# Side-chain replacements in a minibinder against phototropin

The target was phototropin from green plants (Viridiplantae), possibly a single domain of it: MASMTGGQQMGRGSKDALSTFKHTFVVADATKDMAIMYASAGFYEMTQYGPEDVIGKNCKFLQGPGTDTEEVARIRRAIKNGESHCGRLLNYKKDGTPFWNLLTLAPIKNEQGAVVKFIGMQVEVTQFTEGELEKAMRPNGLSTSLEHHHHHH

The starting design was an 80-residue minibinder: GPEEIMAAIREVSKVYDAGSKRLNELIAAHNAIPHKEAPERKELKKQIYEAAGKVKKLYRKIFKLIVELLEVEFIIEEHQ

A model of the two together, with the target as the first chain:
Amino acid sequence: MASMTGGQQMGRGSKDALSTFKHTFVVADATKDMAIMYASAGFYEMTQYGPEDVIGKNCKFLQGPGTDTEEVARIRRAIKNGESHCGRLLNYKKDGTPFWNLLTLAPIKNEQGAVVKFIGMQVEVTQFTEGELEKAMRPNGLSTSLEHHHHHH
Amino acid sequence: GPEEIMAAIREVSKVYDAGSKRLNELIAAHNAIPHKEAPERKELKKQIYEAAGKVKKLYRKIFKLIVELLEVEFIIEEHQ
């Protein structure tokens, strides 16, 4: 009977299990200006920021002088429309080091179908070979909602 | 349920990590060859494209599983 109260056990167990994955992701509150509610250990490692810099903040703190405002607008539009998005964004680590962030963003919906959260998963990419390797790593841009596509684009 | 989803994430993540390591090794080997037209460099580029495709599939599978897990967790939290 003791473990039937469930909420702490189930929620905490899932978050603890997620913390063992080395993937880089954040979960943001769609109802509070995309304030970050959870960031994986991989996110802190990739960006060099700590929890005090990240939790409760919008991810825009990663942007800087070279960040493409058209890509930011595409991300903002996807969030407004409750849609998935995949794109590449120039971001900056805490020490100012620029890095290309391949961002995959998807809405999380409640039982009523309302968007309550977004998850953003990131991969740091490099541009040493003119972007051909970056294209190979890209999840197909605007067609990312079509999971059944073949890989040759 | 949530435990099955977490187990799936762990399994796919192991394969993803191995594929990502191999991809990075191929990229490093490719970049170490200075002449862009060398046959060895072109062959590595083909291997990179193939390896990247596999890594991309695994990445998307992991992402979908994490979304699925979080949707289950948020639905459970809402009804408590």

The site centered on a largely hydrophobic sheet surface of the target, including T104, A106, I119 and M121. It was bordered by the helix and loop carrying L18, F21 and H23, and by a helix running through E132, L133 and A136. The binder met it with two helices, the second supplying most of the contacts.

All structures and binding changes described here are computational predictions, not experimental observations.

## Round 1: I66R and E78Y

The replacements I66R and E78Y, both in helix 2, underperformed the start by a wide margin in silico. Binder I66 had rested against target I119, while E78 had no stable partner. The variant could not be placed reliably. Burying a charge on the hydrophobic sheet is a likely cause, although the two changes were not separated.

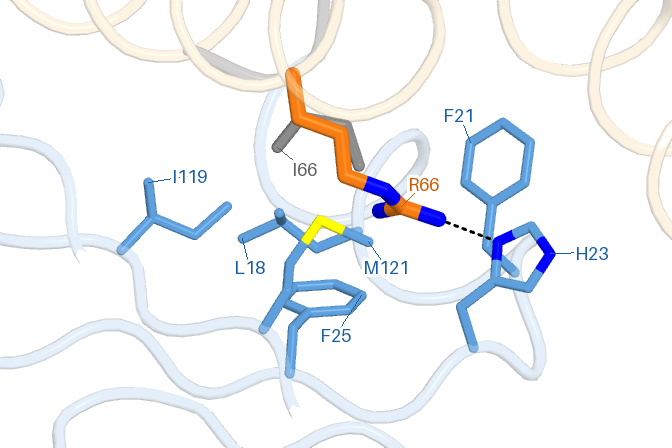
I66R is shown with the old side chain in gray, the new one in orange, and target residues including F21, I119 and M121 in blue. The close-ups each come from a single predicted structure, whose polar contacts are dashed; some don't hold up in repeat predictions, and the text doesn't count them.

## Round 2: A52K and K64L

A52K with K64L was disfavored by the calculation. In helix 2, the small A52 had sat against target A136, and K64 had made no lasting contact. No dependable binding geometry emerged, so crowding by the long lysine at position 52 is only a guess.

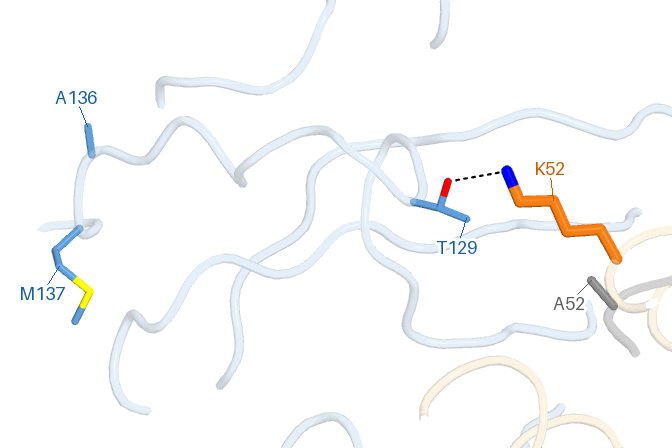
A52K is shown with target T129, A136 and M137.

## Round 3: N31D and K64N

With N31D and K64N, the modelled interaction stayed about the same. N31 in helix 1 had only grazed target F128 and T129, and neither new side chain engaged the target, suggesting that both positions were peripheral. The starting design remained the parent.

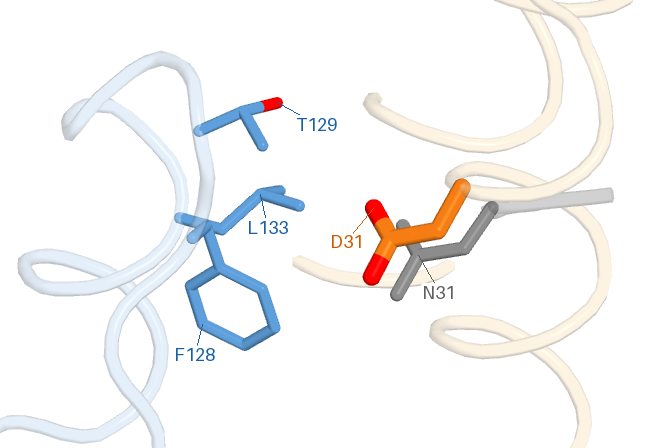
N31D is shown with target F128, T129 and L133.

## Round 4: E71D

E71D alone weakened the modelled interaction. This helix 2 glutamate had just brushed target I108, and the variant's placement was uncertain. Aspartate keeps the charge but is one methylene shorter, so reach may have mattered, though that faint contact hardly explains the loss.

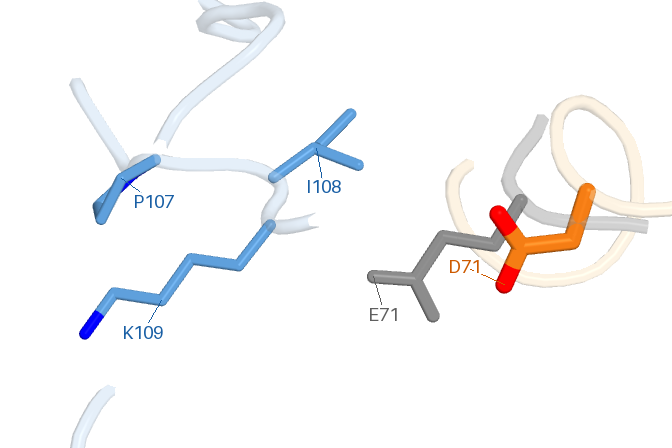
E71D is shown with target P107, I108 and K109.

## Round 5: F63Y

The calculation strongly disfavored F63Y. From helix 2, F63 had lain across target T104, A106, I119 and M121, whereas the tyrosine variant gave no trustworthy complex. The added hydroxyl probably lacked either room or a hydrogen-bond partner on this mostly nonpolar patch.

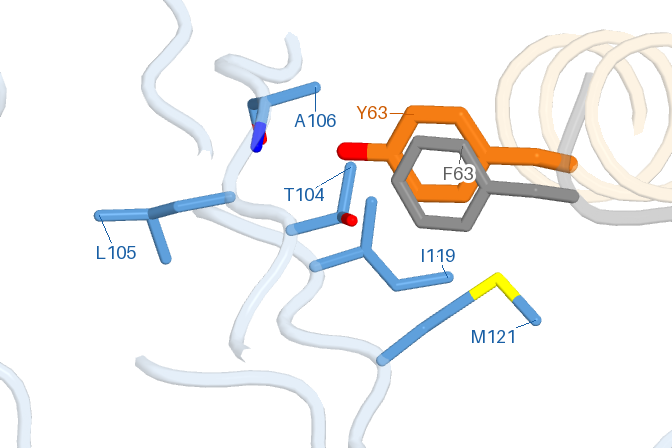
F63Y is shown with target T104, A106, I119 and M121.

## Round 6: K56R and I66F

Together, K56R and I66F far outperformed the parent in silico, and both were carried forward. Where binder I66 had reached only target I119, F66 contacted L18, F21, H23, F25, I119 and M121. The ring plausibly filled a hydrophobic space between the sheet and its neighboring helix.

Earlier in helix 2, K56 had lain along target M137, R138 and P139. R56 kept the P139 contact and hydrogen-bonded to the backbone of target A136. Elsewhere, binder R10 gained a hydrogen bond to target T20 and binder E71 one to the target K109 backbone, while binder Y59 lost its hold on target T104. Neither replacement was tested alone, so the gain belongs to the pair.

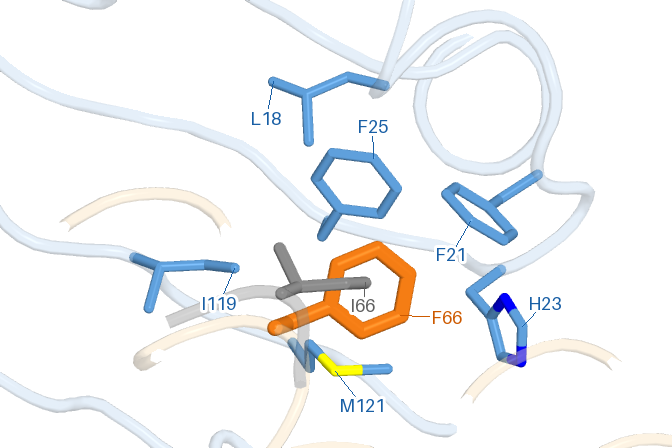
I66F is shown with target L18, F21, H23, F25, I119 and M121.

## Round 7: I27W and K45H

I27W plus K45H ran level with the new parent in silico and was not kept. In helix 1, tryptophan traded isoleucine's contact with target L133 for one with E132. In helix 2, histidine gave up lysine's salt bridge to that same glutamate. Either both changes mattered little or they offset each other.

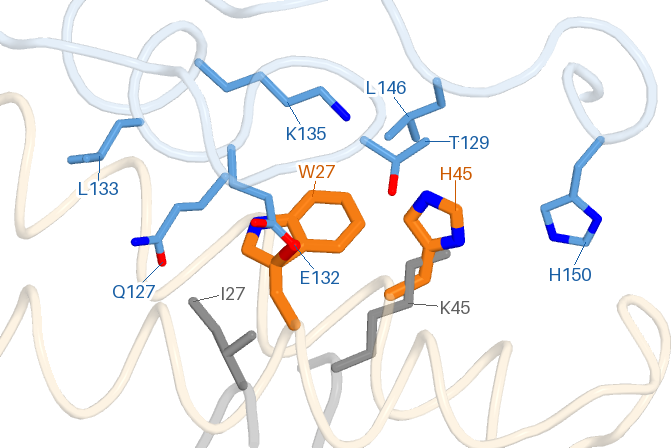
I27W and K45H are shown with target T129, E132, L133 and K135.

## Round 8: F63W and F74N

The modelled interaction became much weaker with F63W and F74N. Binder F63 had covered the central sheet, and F74, near the end of helix 2, had touched target N110, V116 and K117. The variant found no well-defined position. Tryptophan may have been too bulky for the sheet patch, but F74N could also have contributed.

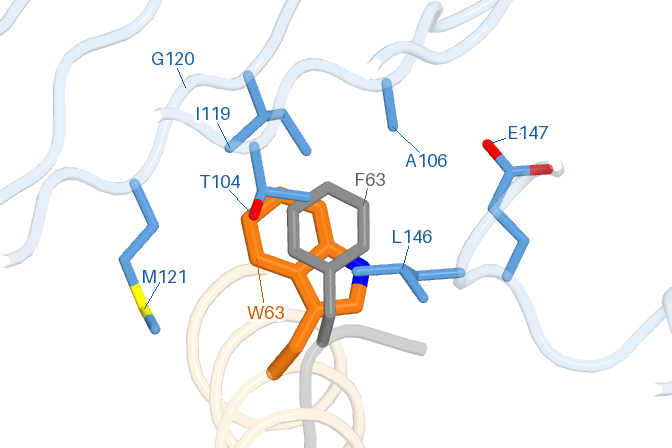
F63W is shown with target T104, A106, I119 and M121.

## Round 9: K45R

The calculation was indifferent to K45R, and the parent stayed. Although still positive, the arginine did not maintain the salt bridge to target E132. As in round 7, that pairing appeared dispensable, as solvent-exposed salt bridges often are.

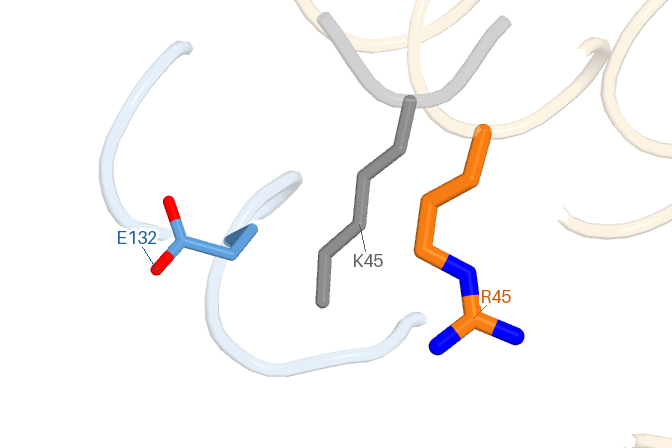
K45R is shown with target E132.

## Round 10: E71D

Tried on the current parent, E71D underperformed severely in silico. Binder E71 had leaned on target I108 and hydrogen-bonded to the K109 backbone, but aspartate scarcely reached either residue. Binder F66 also lost target L18, and binder V67 lost target I108. Some contacts formed elsewhere, yet both tests of this replacement suggest that charge could not substitute for length.

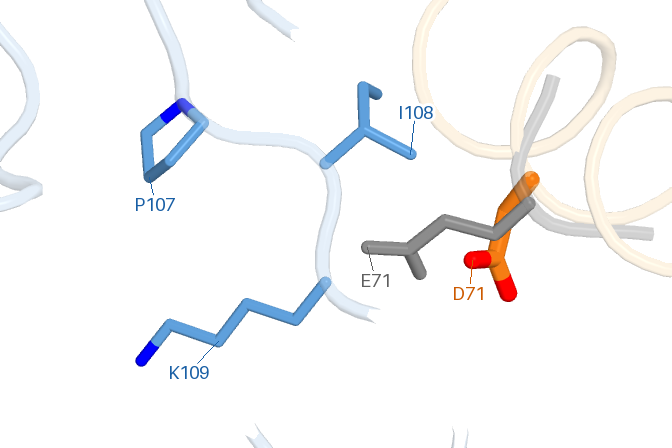
E71D is shown with target P107, I108 and K109.

## Round 11: Y59W and L70Y

Y59W combined with L70Y was heavily disfavored by the calculation. Both helix 2 positions faced hydrophobic target residues: Y59 met M121 and V123, and L70 nestled among L18, V27, I108 and I119. The resulting complex was too uncertain to interpret. One or both larger side chains probably overfilled a close-fitting surface.

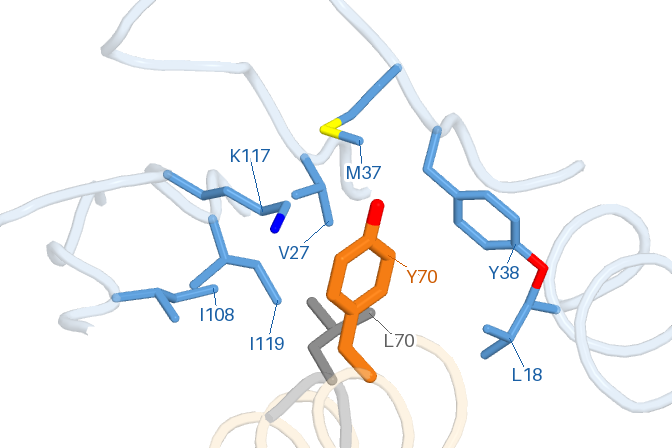
L70Y is shown with target L18, V27, I108 and I119.

## Round 12: F74T

F74T strengthened the modelled interaction and became part of the parent. Phenylalanine had lain against target N110, V116 and K117. Threonine kept the N110 contact and hydrogen-bonded to K117. Nearby, binder E77 gained a salt bridge to target K117, and binder E78 a hydrogen bond to target N110. A small hydroxyl-bearing residue seemed to suit this polar edge, perhaps also by letting its neighbors approach.

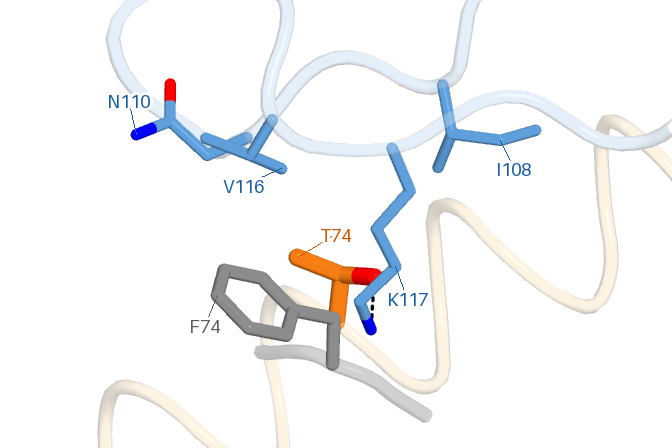
F74T is shown with target I108, N110, V116 and K117.

## Round 13: I9Q

I9Q underperformed the updated parent in silico. Both side chains at this helix 1 position contacted target F21, and binder Y16 even gained a contact with target H23. The contacts alone do not explain the loss, but a polar amide is plausibly a poorer partner than isoleucine for that ring.

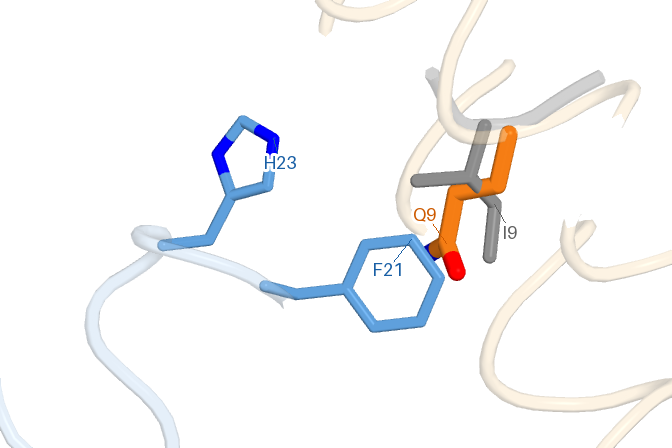
I9Q is shown with target F21 and H23.

## Round 14: R60G

R60G left the modelled interaction essentially unchanged and was not adopted. Removing this helix 2 side chain removed its contact with P139 in a target loop, which apparently contributed little.

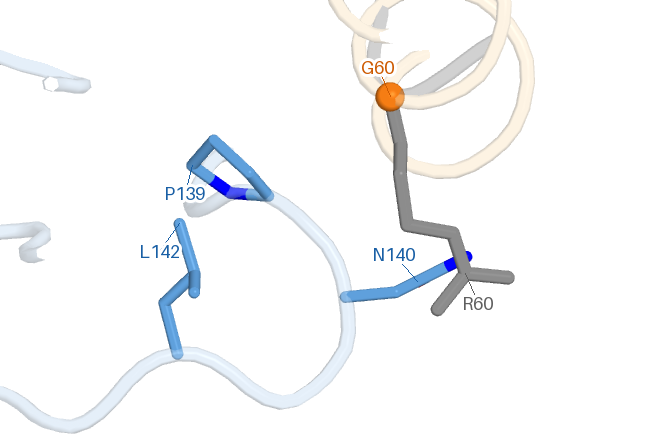
R60G is shown with target P139, N140 and L142.

## Round 15: R56M

R56M was neither favored nor disfavored by the calculation, so arginine stayed. In the parent, R56 had hydrogen-bonded to the backbone of target A136 and R138. Methionine instead settled against target M137 and L142. Nonpolar contact may have compensated for the lost bonds, and this tolerance hints that F66 mattered more in round 6.

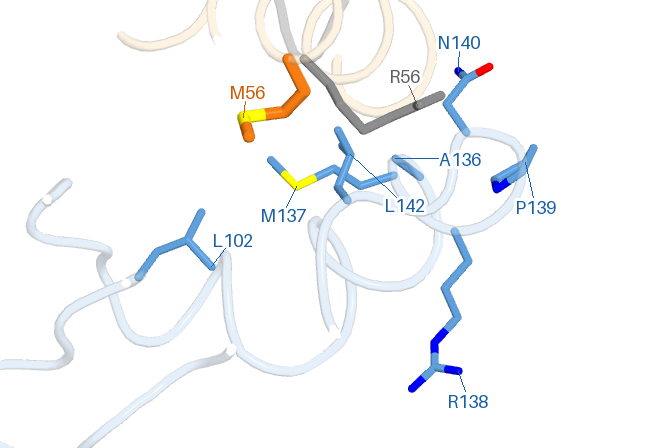
R56M is shown with target A136, M137, R138, P139 and L142.

## Round 16: L69Q and E77L

L69Q and E77L made the modelled interaction weaker. Late in helix 2, E77 had hydrogen-bonded to target S14 and the G11 backbone and formed a salt bridge with K117. Leucine could do none of this. Binder L69 had only skimmed target L18 and F21, and glutamine made no persistent contact. The lost polar network is the likelier cause, though it was not isolated.

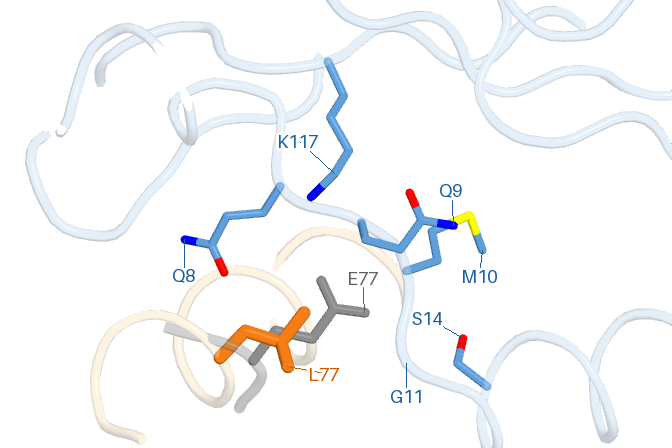
E77L is shown with target G11, S14 and K117.

## Round 17: L69R and E77R

L69R with E77R greatly underperformed the parent in silico. Binder R69 reached target S14, and binder R77 hydrogen-bonded to the target Q9 backbone, but the glutamate's network was gone again. Added positive charge near target K117 may explain why this pair fared worse than the uncharged one.

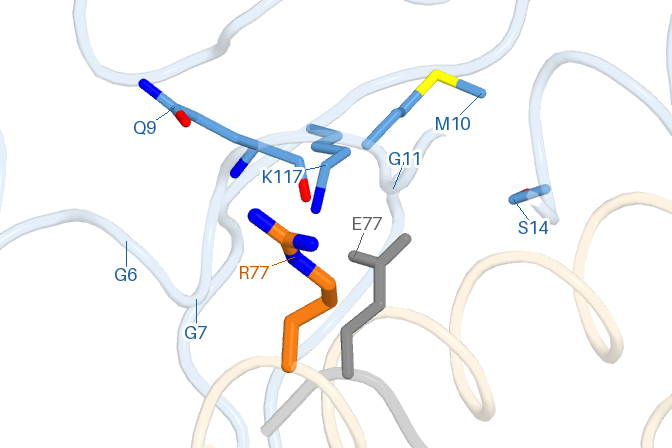
E77R is shown with target Q9, G11, S14 and K117.

## Round 18: G53W

G53W roughly matched the parent in silico and was not retained. At this helix 2 position, glycine and tryptophan alike made only glancing contact with target A136, so the extra bulk apparently found nothing to fill.

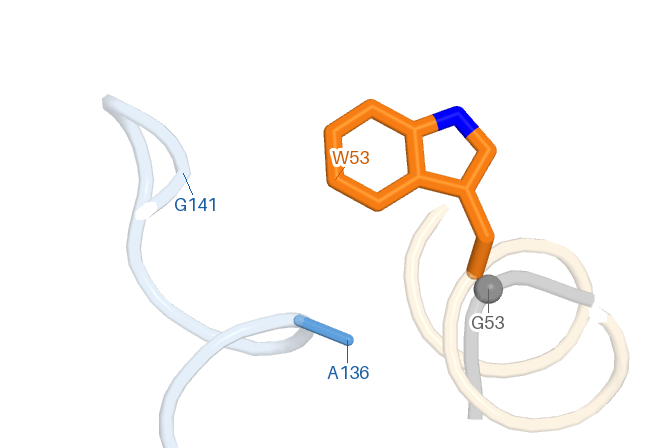
G53W is shown with target A136 and G141.

## The best design and what the predictions favor

The best design carried K56R, I66F and F74T, and far outperformed the start in silico: GPEEIMAAIREVSKVYDAGSKRLNELIAAHNAIPHKEAPERKELKKQIYEAAGKVRKLYRKIFKLFVELLEVETIIEEHQ

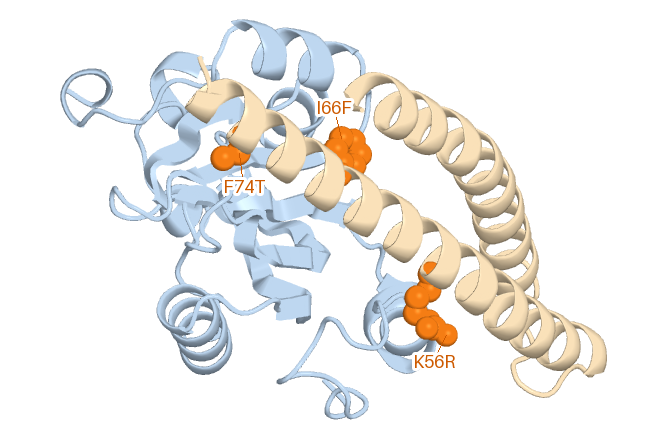
The final complex is shown with the target in pale blue, the binder in pale orange, and the side chains that differ from the start as orange spheres.

The predictions favor a closely fitted hydrophobic face on binder helix 2, with Y59, F63, F66 and L70 over the target's sheet, supported by a nonpolar I9 against target F21. Toward the end of helix 2 they favor polar side chains: a glutamate at 71 long enough to reach the target K109 backbone, and a small threonine at 74 and an acidic residue at 77 to engage target K117. Binder positions 27, 31, 45, 53, 56, 60 and 64 each accepted a replacement with little predicted effect.

The calculations argue against a hydroxyl on the ring at 63, a shorter acid at 71 and a polar amide at 9. With less certainty, because the replacements came in pairs, they also argue against positive charge at 52 or 66, larger side chains at 59, 63 or 70, and removing or reversing the charge at 77.